User: The target is DNA ligase-1 from Bacillales: MFVKPMLMTEHAQPFDDDNYIFEPLIDGHRLQLSFIHSKPKLYTKHCNDVTRQYPELHNVPLREPADVLLDGEVAYVNPDSGVFDYRVLQERYRIKKEPTIREAKRTNPIIFFVFDLLYYNGLDMRKQPLLERKRLLNMVLEDNAYFKKMQYVEREGSALFDLVKSSELEGVACKRKDSIYMEGKQEDWMQVLNREYKHLAM

The starting nanobody, numbered sequentially along its chain, is: QVQLQESGGGLVQAGGSLRLSCAASGTLFFLLPFGWYRQAPGKERELVAGITSSGSTNYADSVKSRFTISRDNAKNTVYLQMNSLKPEDTAVYYCAAGLHILLRYNYWGQGTQVTVSS

A model of the two together, with the target as the first chain:
């Protein structure tokens, strides 16, 4: 199962607003994970099947058996430096042969940072408000070595942006609490970029 | 910026107890995982205890059952309760913090000396 992703518009400055939640941006690739009848399928934002490239994501850590469509960002975090390395992620994306994929998982495992739940046990969640989708996501998915649910901050976008800058991260996503999930660029989802951020290997 | 200040170190007899405090300045304390590290003279800095933003904890084997990490989000403070102290626990203890999405700690305190006499 794949749906056309919701995308962010640009916003120039950090802000505080009770109608919004705020999340750090992840320096990686947009990814949808379909787990229906215990069958994992992984798709890029352009619907390219990357299921084989990320075997560490095939066992979805659900508290109870369920059918889900997860939305998030896959990235590589160097365990020594603790920073994102987009070049290593691109290497994982390009590897097609099974022995090489298995070696790359051992040496350079990725993390899927999950920020949305679009489908749950026959229910299309996209018409539900973002906070309801977040509530259900938190109830059904557990964190593990490869899956991490995005934490978010209500109202305090400027404070999160200051933490993002001091942590040398890419920026902040700004999402309306009541937003429904719609394809393409939507004004309900904005990003504020850290102009000082430097992408590794780019 | 996040600034961290340790306190509560000092001299204690073997078998005694100390409680270290780490006061964090800045906002959004509830988002931050924390760790306590220690460094004895001539040794590498080692992780002693960690606590996630949700309150889950982990410990080095050498301190399990003797040390307890905790957090008070209302006071923006992290604690390390150290019981049954041994001379081997003598070190400078550092508080560290980071963001959930990173594998590293970005913010470090200046450290507090703990000395356990035999």

Model: All structures and binding effects here are computed predictions, not measurements.

User: What is your verdict on p.Phe30Ser with p.Leu103Arg: a help, a hindrance, or neither for binding?

Model: Neither, by prediction, so the starting nanobody remains the working design. In CDR1, Ser30 gives up phenylalanine's contact with target Val153. In CDR3, Arg103 keeps target Val77 and trades Pro79 for Gly82, with which it forms a backbone hydrogen bond. A loss and a gain may cancel.

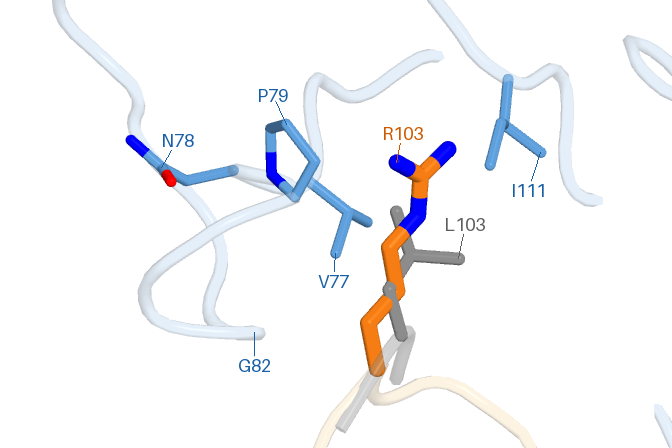
The p.Leu103Arg change, with the old side chain gray, the new one orange, and target residues including Val77, Pro79 and Gly82 blue. Dashes in these pictures mark polar contacts in a single prediction; the description keeps to bonds found in a majority of the models.

User: How does p.Leu99Asp with p.Arg104Leu stack up against the working design?

Model: Far behind it in predicted binding. In CDR3, Leu99 grazes target Leu163, Ser167 and Leu169, while Arg104 hydrogen-bonds to target Ser81 and forms a salt bridge with Glu168. The variant cannot be placed reliably, so its contacts are unknown. Putting a charge beside leucines and removing the bridging arginine could both be costly.

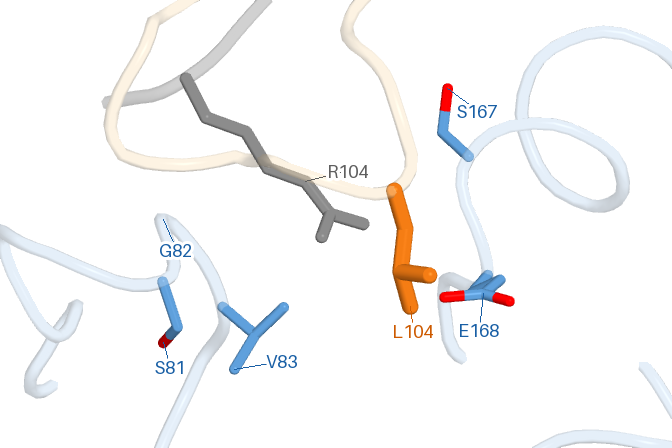
The p.Arg104Leu change, overlaid on the earlier design's pose, near target Ser81, Gly82 and Glu168.

User: Judge p.Pro33Asn with p.Leu103Arg: does binding drop?

Model: No, it is predicted to climb sharply, and this becomes the working design. Arg103 again swaps target Pro79 for the backbone bond to Gly82. Binder Leu32 gains target Leu163, while binder Asn106 loosens from Ser167. Position 33, in CDR1, has no lasting target contact before or after, so contacts do not readily explain the size of the gain. Replacing proline may let the loop settle, or Ser30 may have masked arginine's benefit earlier.

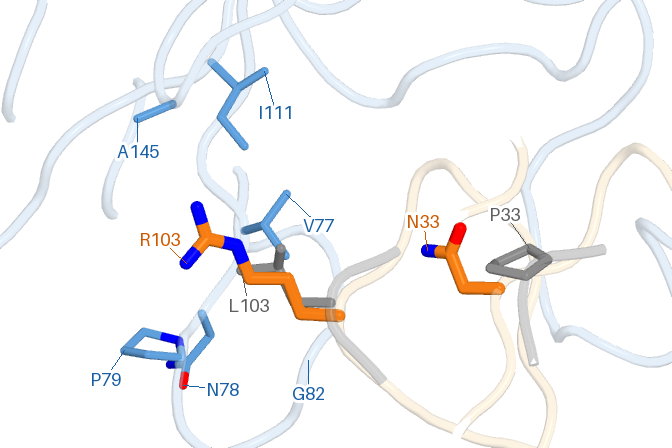
The p.Leu103Arg and p.Pro33Asn changes, with target Val77, Pro79 and Gly82.

User: Is the effect of p.Leu28Tyr with p.Arg104Met on affinity positive, negative, or null?

Model: Strongly negative, as modelled. In CDR1, Tyr28 gains a hydrogen bond to target Glu156 but loses leucine's contacts with Leu160 and Leu163. Met104 rests on target Gly82, without arginine's bonds to Ser167 and Glu168. Binder Leu32 also leaves target Leu163. Lost hydrophobic packing and lost charge pairing may both contribute.

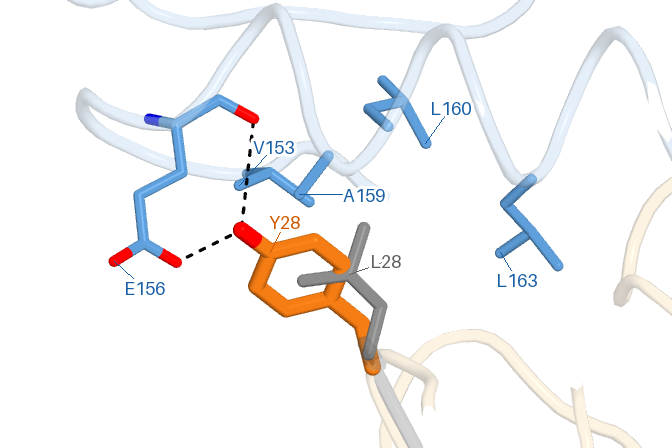
The p.Leu28Tyr change among target Val153, Glu156, Leu160 and Leu163.

User: Should p.Leu31Ile with p.Leu99Lys go into the affinity-maturation round?

Model: No; the pair is predicted to undermine binding badly. In the working design, CDR1's Leu31 lies against target Gln151 and Val153, and Leu99 against target Pro24 and Leu163. No trustworthy placement emerges for the variant. Both charges at 99 now accompany this result, suggesting a need for a nonpolar residue, though neither is tested alone.

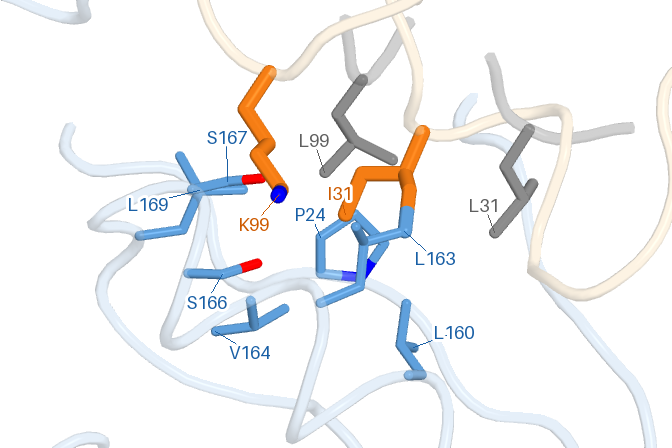
The p.Leu31Ile and p.Leu99Lys changes, with target Pro24, Leu163 and Leu169.

User: Should I expect p.Ser53Asp with p.Ile101Pro to boost binding?

Model: No, expect about the same binding, so neither is kept. In CDR2, Asp53 replaces a hydrogen bond to target Gln151 with a salt bridge to Lys148. In CDR3, Pro101 keeps target Pro24, Ile26, Phe84 and Phe113 but loses Met150 and Leu169. Binder Leu99 packs more widely and CDR1 less so, which may even things out.

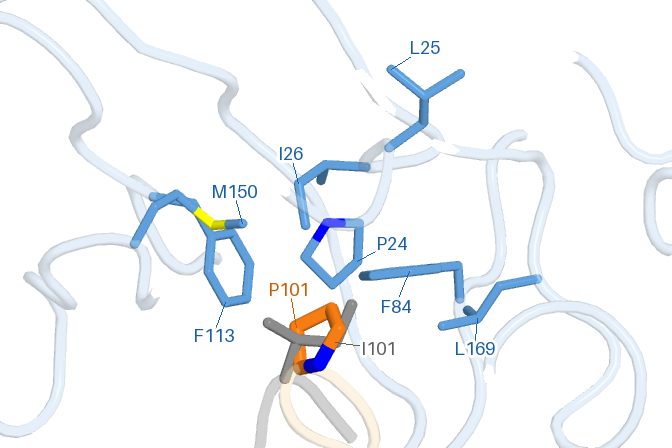
The p.Ile101Pro change among target Pro24, Ile26, Phe84 and Phe113.

User: Is p.Leu32Thr with p.Arg103Glu a help, a hindrance, or neither?

Model: A large hindrance to predicted binding. The smaller, more polar Thr32 lets go of target Leu163. Glu103 keeps target Val77, reaches Ile111 and pairs with Lys148, but abandons Gly82 and its backbone bond. Binder Leu102 also slips off target Phe84. The new salt bridge apparently cannot repay these losses.

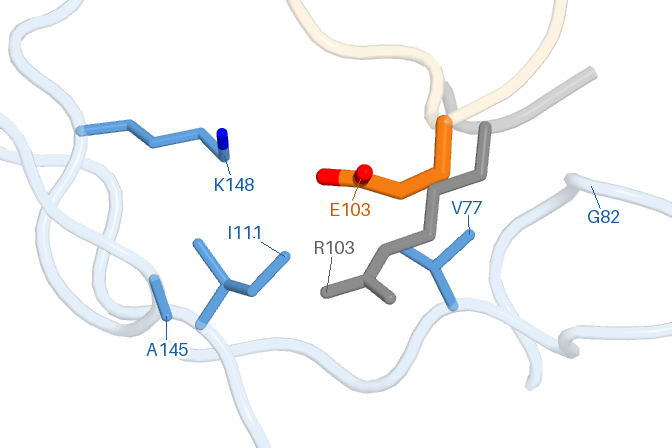
The p.Arg103Glu change near target Val77, Gly82, Ile111 and Lys148.

User: How does p.Leu102Trp with p.Asn106Ile compare with the working design?

Model: Behind it in computed binding. Trp102 retains target Phe84 and Leu169 while exchanging Val83 for Ser167. Ile106 lies against target Ser166 and Ser167, where asparagine only brushes the latter. However, binder Arg103 loses its backbone bond, and Leu31 and Leu32 lose hydrophobic contacts. The bulky indole may displace the loops.

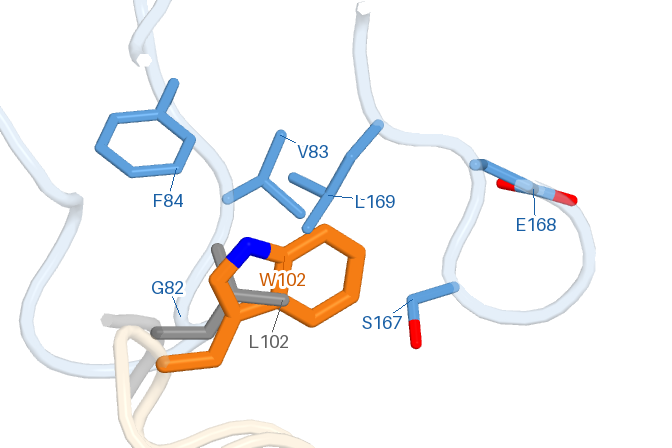
The p.Leu102Trp change beside target Val83, Phe84, Ser167 and Leu169.

User: Judge p.Leu99Met with p.Tyr107His: does binding drop?

Model: No, predicted binding climbs, and both enter the working design. Met99 keeps target Pro24 and Leu163 and adds Ser167 and Leu169, plausibly because its flexible, nonpolar chain reaches farther. His107 touches target Ser166 but lacks tyrosine's hydrogen bond there and its Leu163 contact. Binder Leu31 picks up that leucine and Asn106 bonds to that serine's backbone, while binder Ser53 releases target Gln151. Neither change can be credited alone.

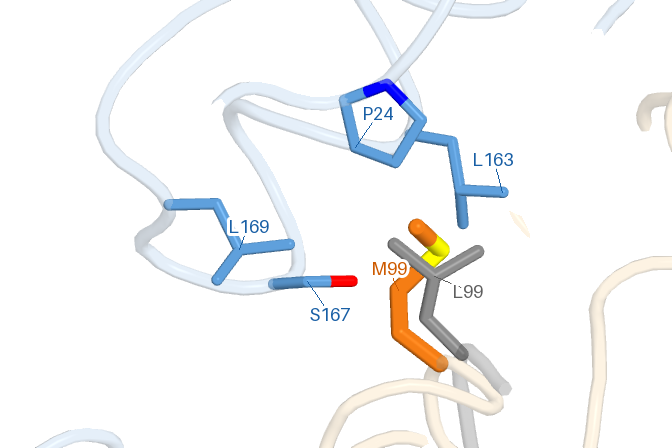
The p.Leu99Met change among target Pro24, Leu163, Ser167 and Leu169.

User: Is the effect of p.His100Ala with p.Ile101Leu positive, negative, or null?

Model: Essentially null for predicted affinity, so the working design stands. Leu101 meets the same hydrophobic target residues as isoleucine. Ala100 largely loses histidine's contact with target Gln151, but the backbone of binder Phe30 gains a hydrogen bond there, perhaps compensating.

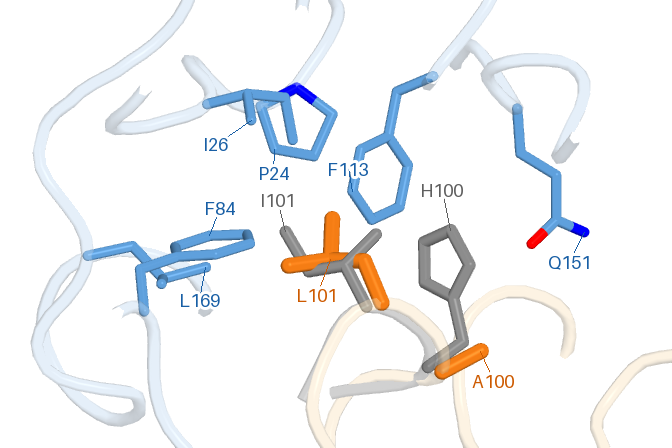
The p.Ile101Leu and p.His100Ala changes, with target Ile26, Phe84, Phe113 and Gln151.

User: Should p.Leu102Thr with p.Arg104Lys go into the maturation round?

Model: Yes; the pair is predicted to boost binding and joins the working design. Thr102 keeps target Phe84, shedding Val83 and Leu169. Lys104 preserves the salt bridge to target Glu168 and trades a hydrogen bond with Ser167 for a backbone bond with Gly82. Binder Asn106 switches its hydrogen bond from target Ser166 to Glu168, and binder His107 bonds to target Ser167. The smaller side chains may let this polar network form.

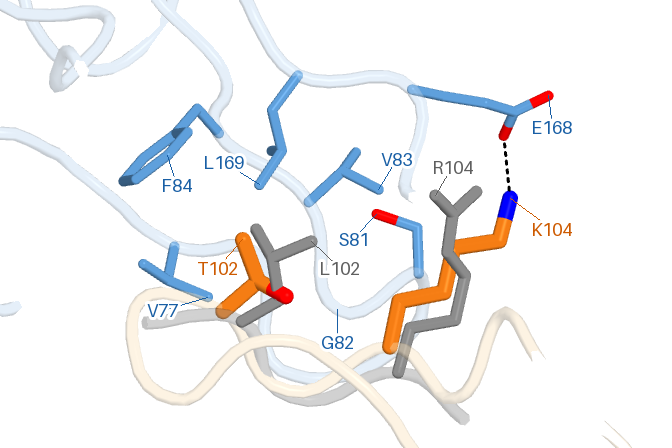
The p.Arg104Lys and p.Leu102Thr changes, with target Gly82, Phe84 and Glu168.

User: Should I expect a boost from p.Met99Leu with p.Thr102Leu?

Model: No, expect a decline. With both original leucines restored, contact with target Leu169 passes from position 99 to 102. Binder Asn106 and His107 lose their hydrogen bonds to target Glu168 and Ser167. This suggests that Met99, Thr102 or both contribute, possibly by positioning the rest of CDR3.

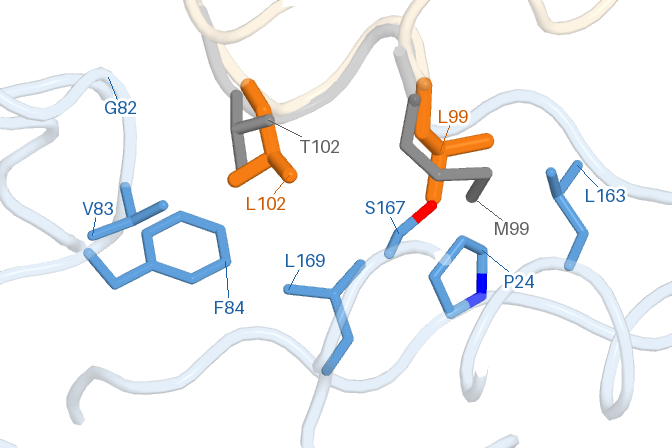
The p.Met99Leu and p.Thr102Leu changes, with target Pro24, Phe84, Leu163 and Leu169.

User: What is your verdict on p.Leu31Val with p.His100Phe: help, hindrance, or neither?

Model: Neither, really, in the predictions, and they are not carried forward. The shorter Val31 only skims target Gln151, Val153 and Leu163, against which leucine sits closely. Phe100 keeps target Gln151 and adds Pro24 and Met150, while binder Phe30 and Ser53 gain hydrogen bonds to that glutamine. These gains may offset the looser fit at 31.

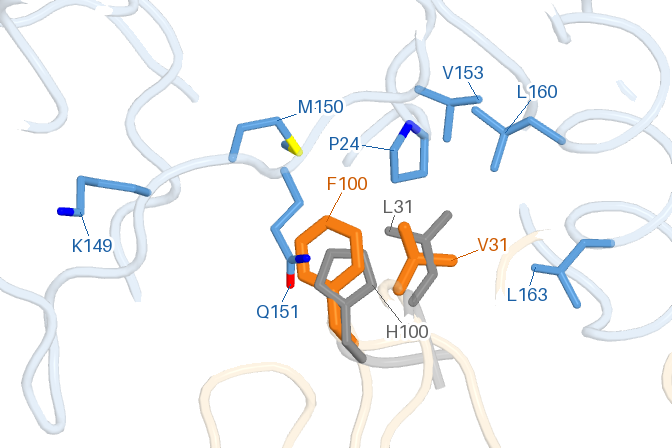
The p.His100Phe and p.Leu31Val changes, with target Pro24, Met150, Gln151 and Val153.

User: How does p.Thr27Gln with p.Lys104Gly stack up?

Model: Far behind the working design in modelled binding. In CDR1, Gln27 firms up a marginal contact with target Ala159. Gly104 loses the salt bridge to target Glu168, the bond to Gly82 and the packing on Val83, and binder Thr102, Arg103 and Asn106 lose contacts too. Every trial removing the positive charge at 104 has fared much worse, making that the likelier cause, although each includes another change.

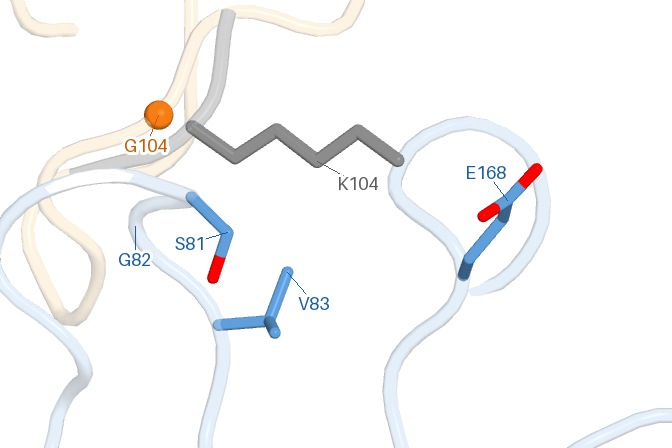
The p.Lys104Gly change near target Ser81, Gly82, Val83 and Glu168.

User: Judge p.Leu31Thr with p.Ile101Val: does binding drop?

Model: Yes, it is predicted to drop steeply. Thr31 scarcely reaches leucine's target partners Gln151, Val153 and Leu163. Val101 stays in its hydrophobic patch but trades target Leu169 for Met150, and binder Asn106 loses its bond to target Glu168. Shortening both side chains may leave too little nonpolar packing, this time without Phe100 to compensate.

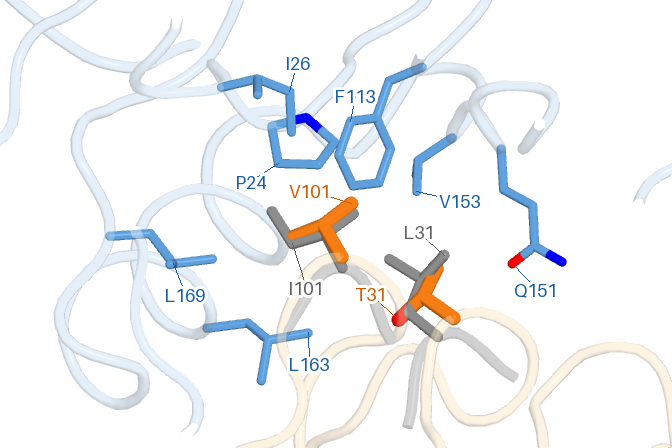
The p.Ile101Val and p.Leu31Thr changes, with target Ile26, Val153, Leu163 and Leu169.

User: Which design is best overall?

Model: The working design carrying p.Pro33Asn, p.Leu99Met, p.Leu102Thr, p.Leu103Arg, p.Arg104Lys and p.Tyr107His. Its interface is confidently modelled, and its predicted binding is far better than the starting nanobody's.

Its sequence is: QVQLQESGGGLVQAGGSLRLSCAASGTLFFLLNFGWYRQAPGKERELVAGITSSGSTNYADSVKSRFTISRDNAKNTVYLQMNSLKPEDTAVYYCAAGMHITRKYNHWGQGTQVTVSS

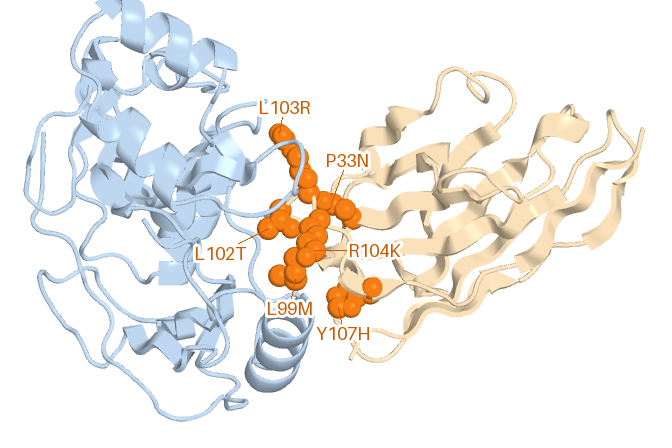
The whole final complex, with the target pale blue, the binder pale orange, and side chains that differ from the start as orange spheres.

User: What does this target want from a binder?

Model: The predictions favor a hydrophobic center with polar contacts alongside. Binder position 101 covers target Pro24, Ile26, Phe84 and Phe113; isoleucine suits it, and leucine and proline appear tolerated in the pairs tried. Position 99 favors a flexible nonpolar chain such as methionine against target Leu163 and Leu169. Binder leucines 28, 31 and 32 extend the packing across target Val153, Leu160 and Leu163.

Farther along CDR3, the favored combination is a small Thr102 on target Phe84, Arg103 bonded through its backbone to target Gly82, and a positive residue at 104 facing target Glu168. Binder Asn106 and His107 add hydrogen bonds around target Ser167 and Glu168.

The predictions argue against charge at 99, an uncharged 104, glutamate at 103, tryptophan at 102, and tyrosine or threonine in place of the CDR1 leucines where tried. Because the changes all come in pairs, each single-position preference remains an inference.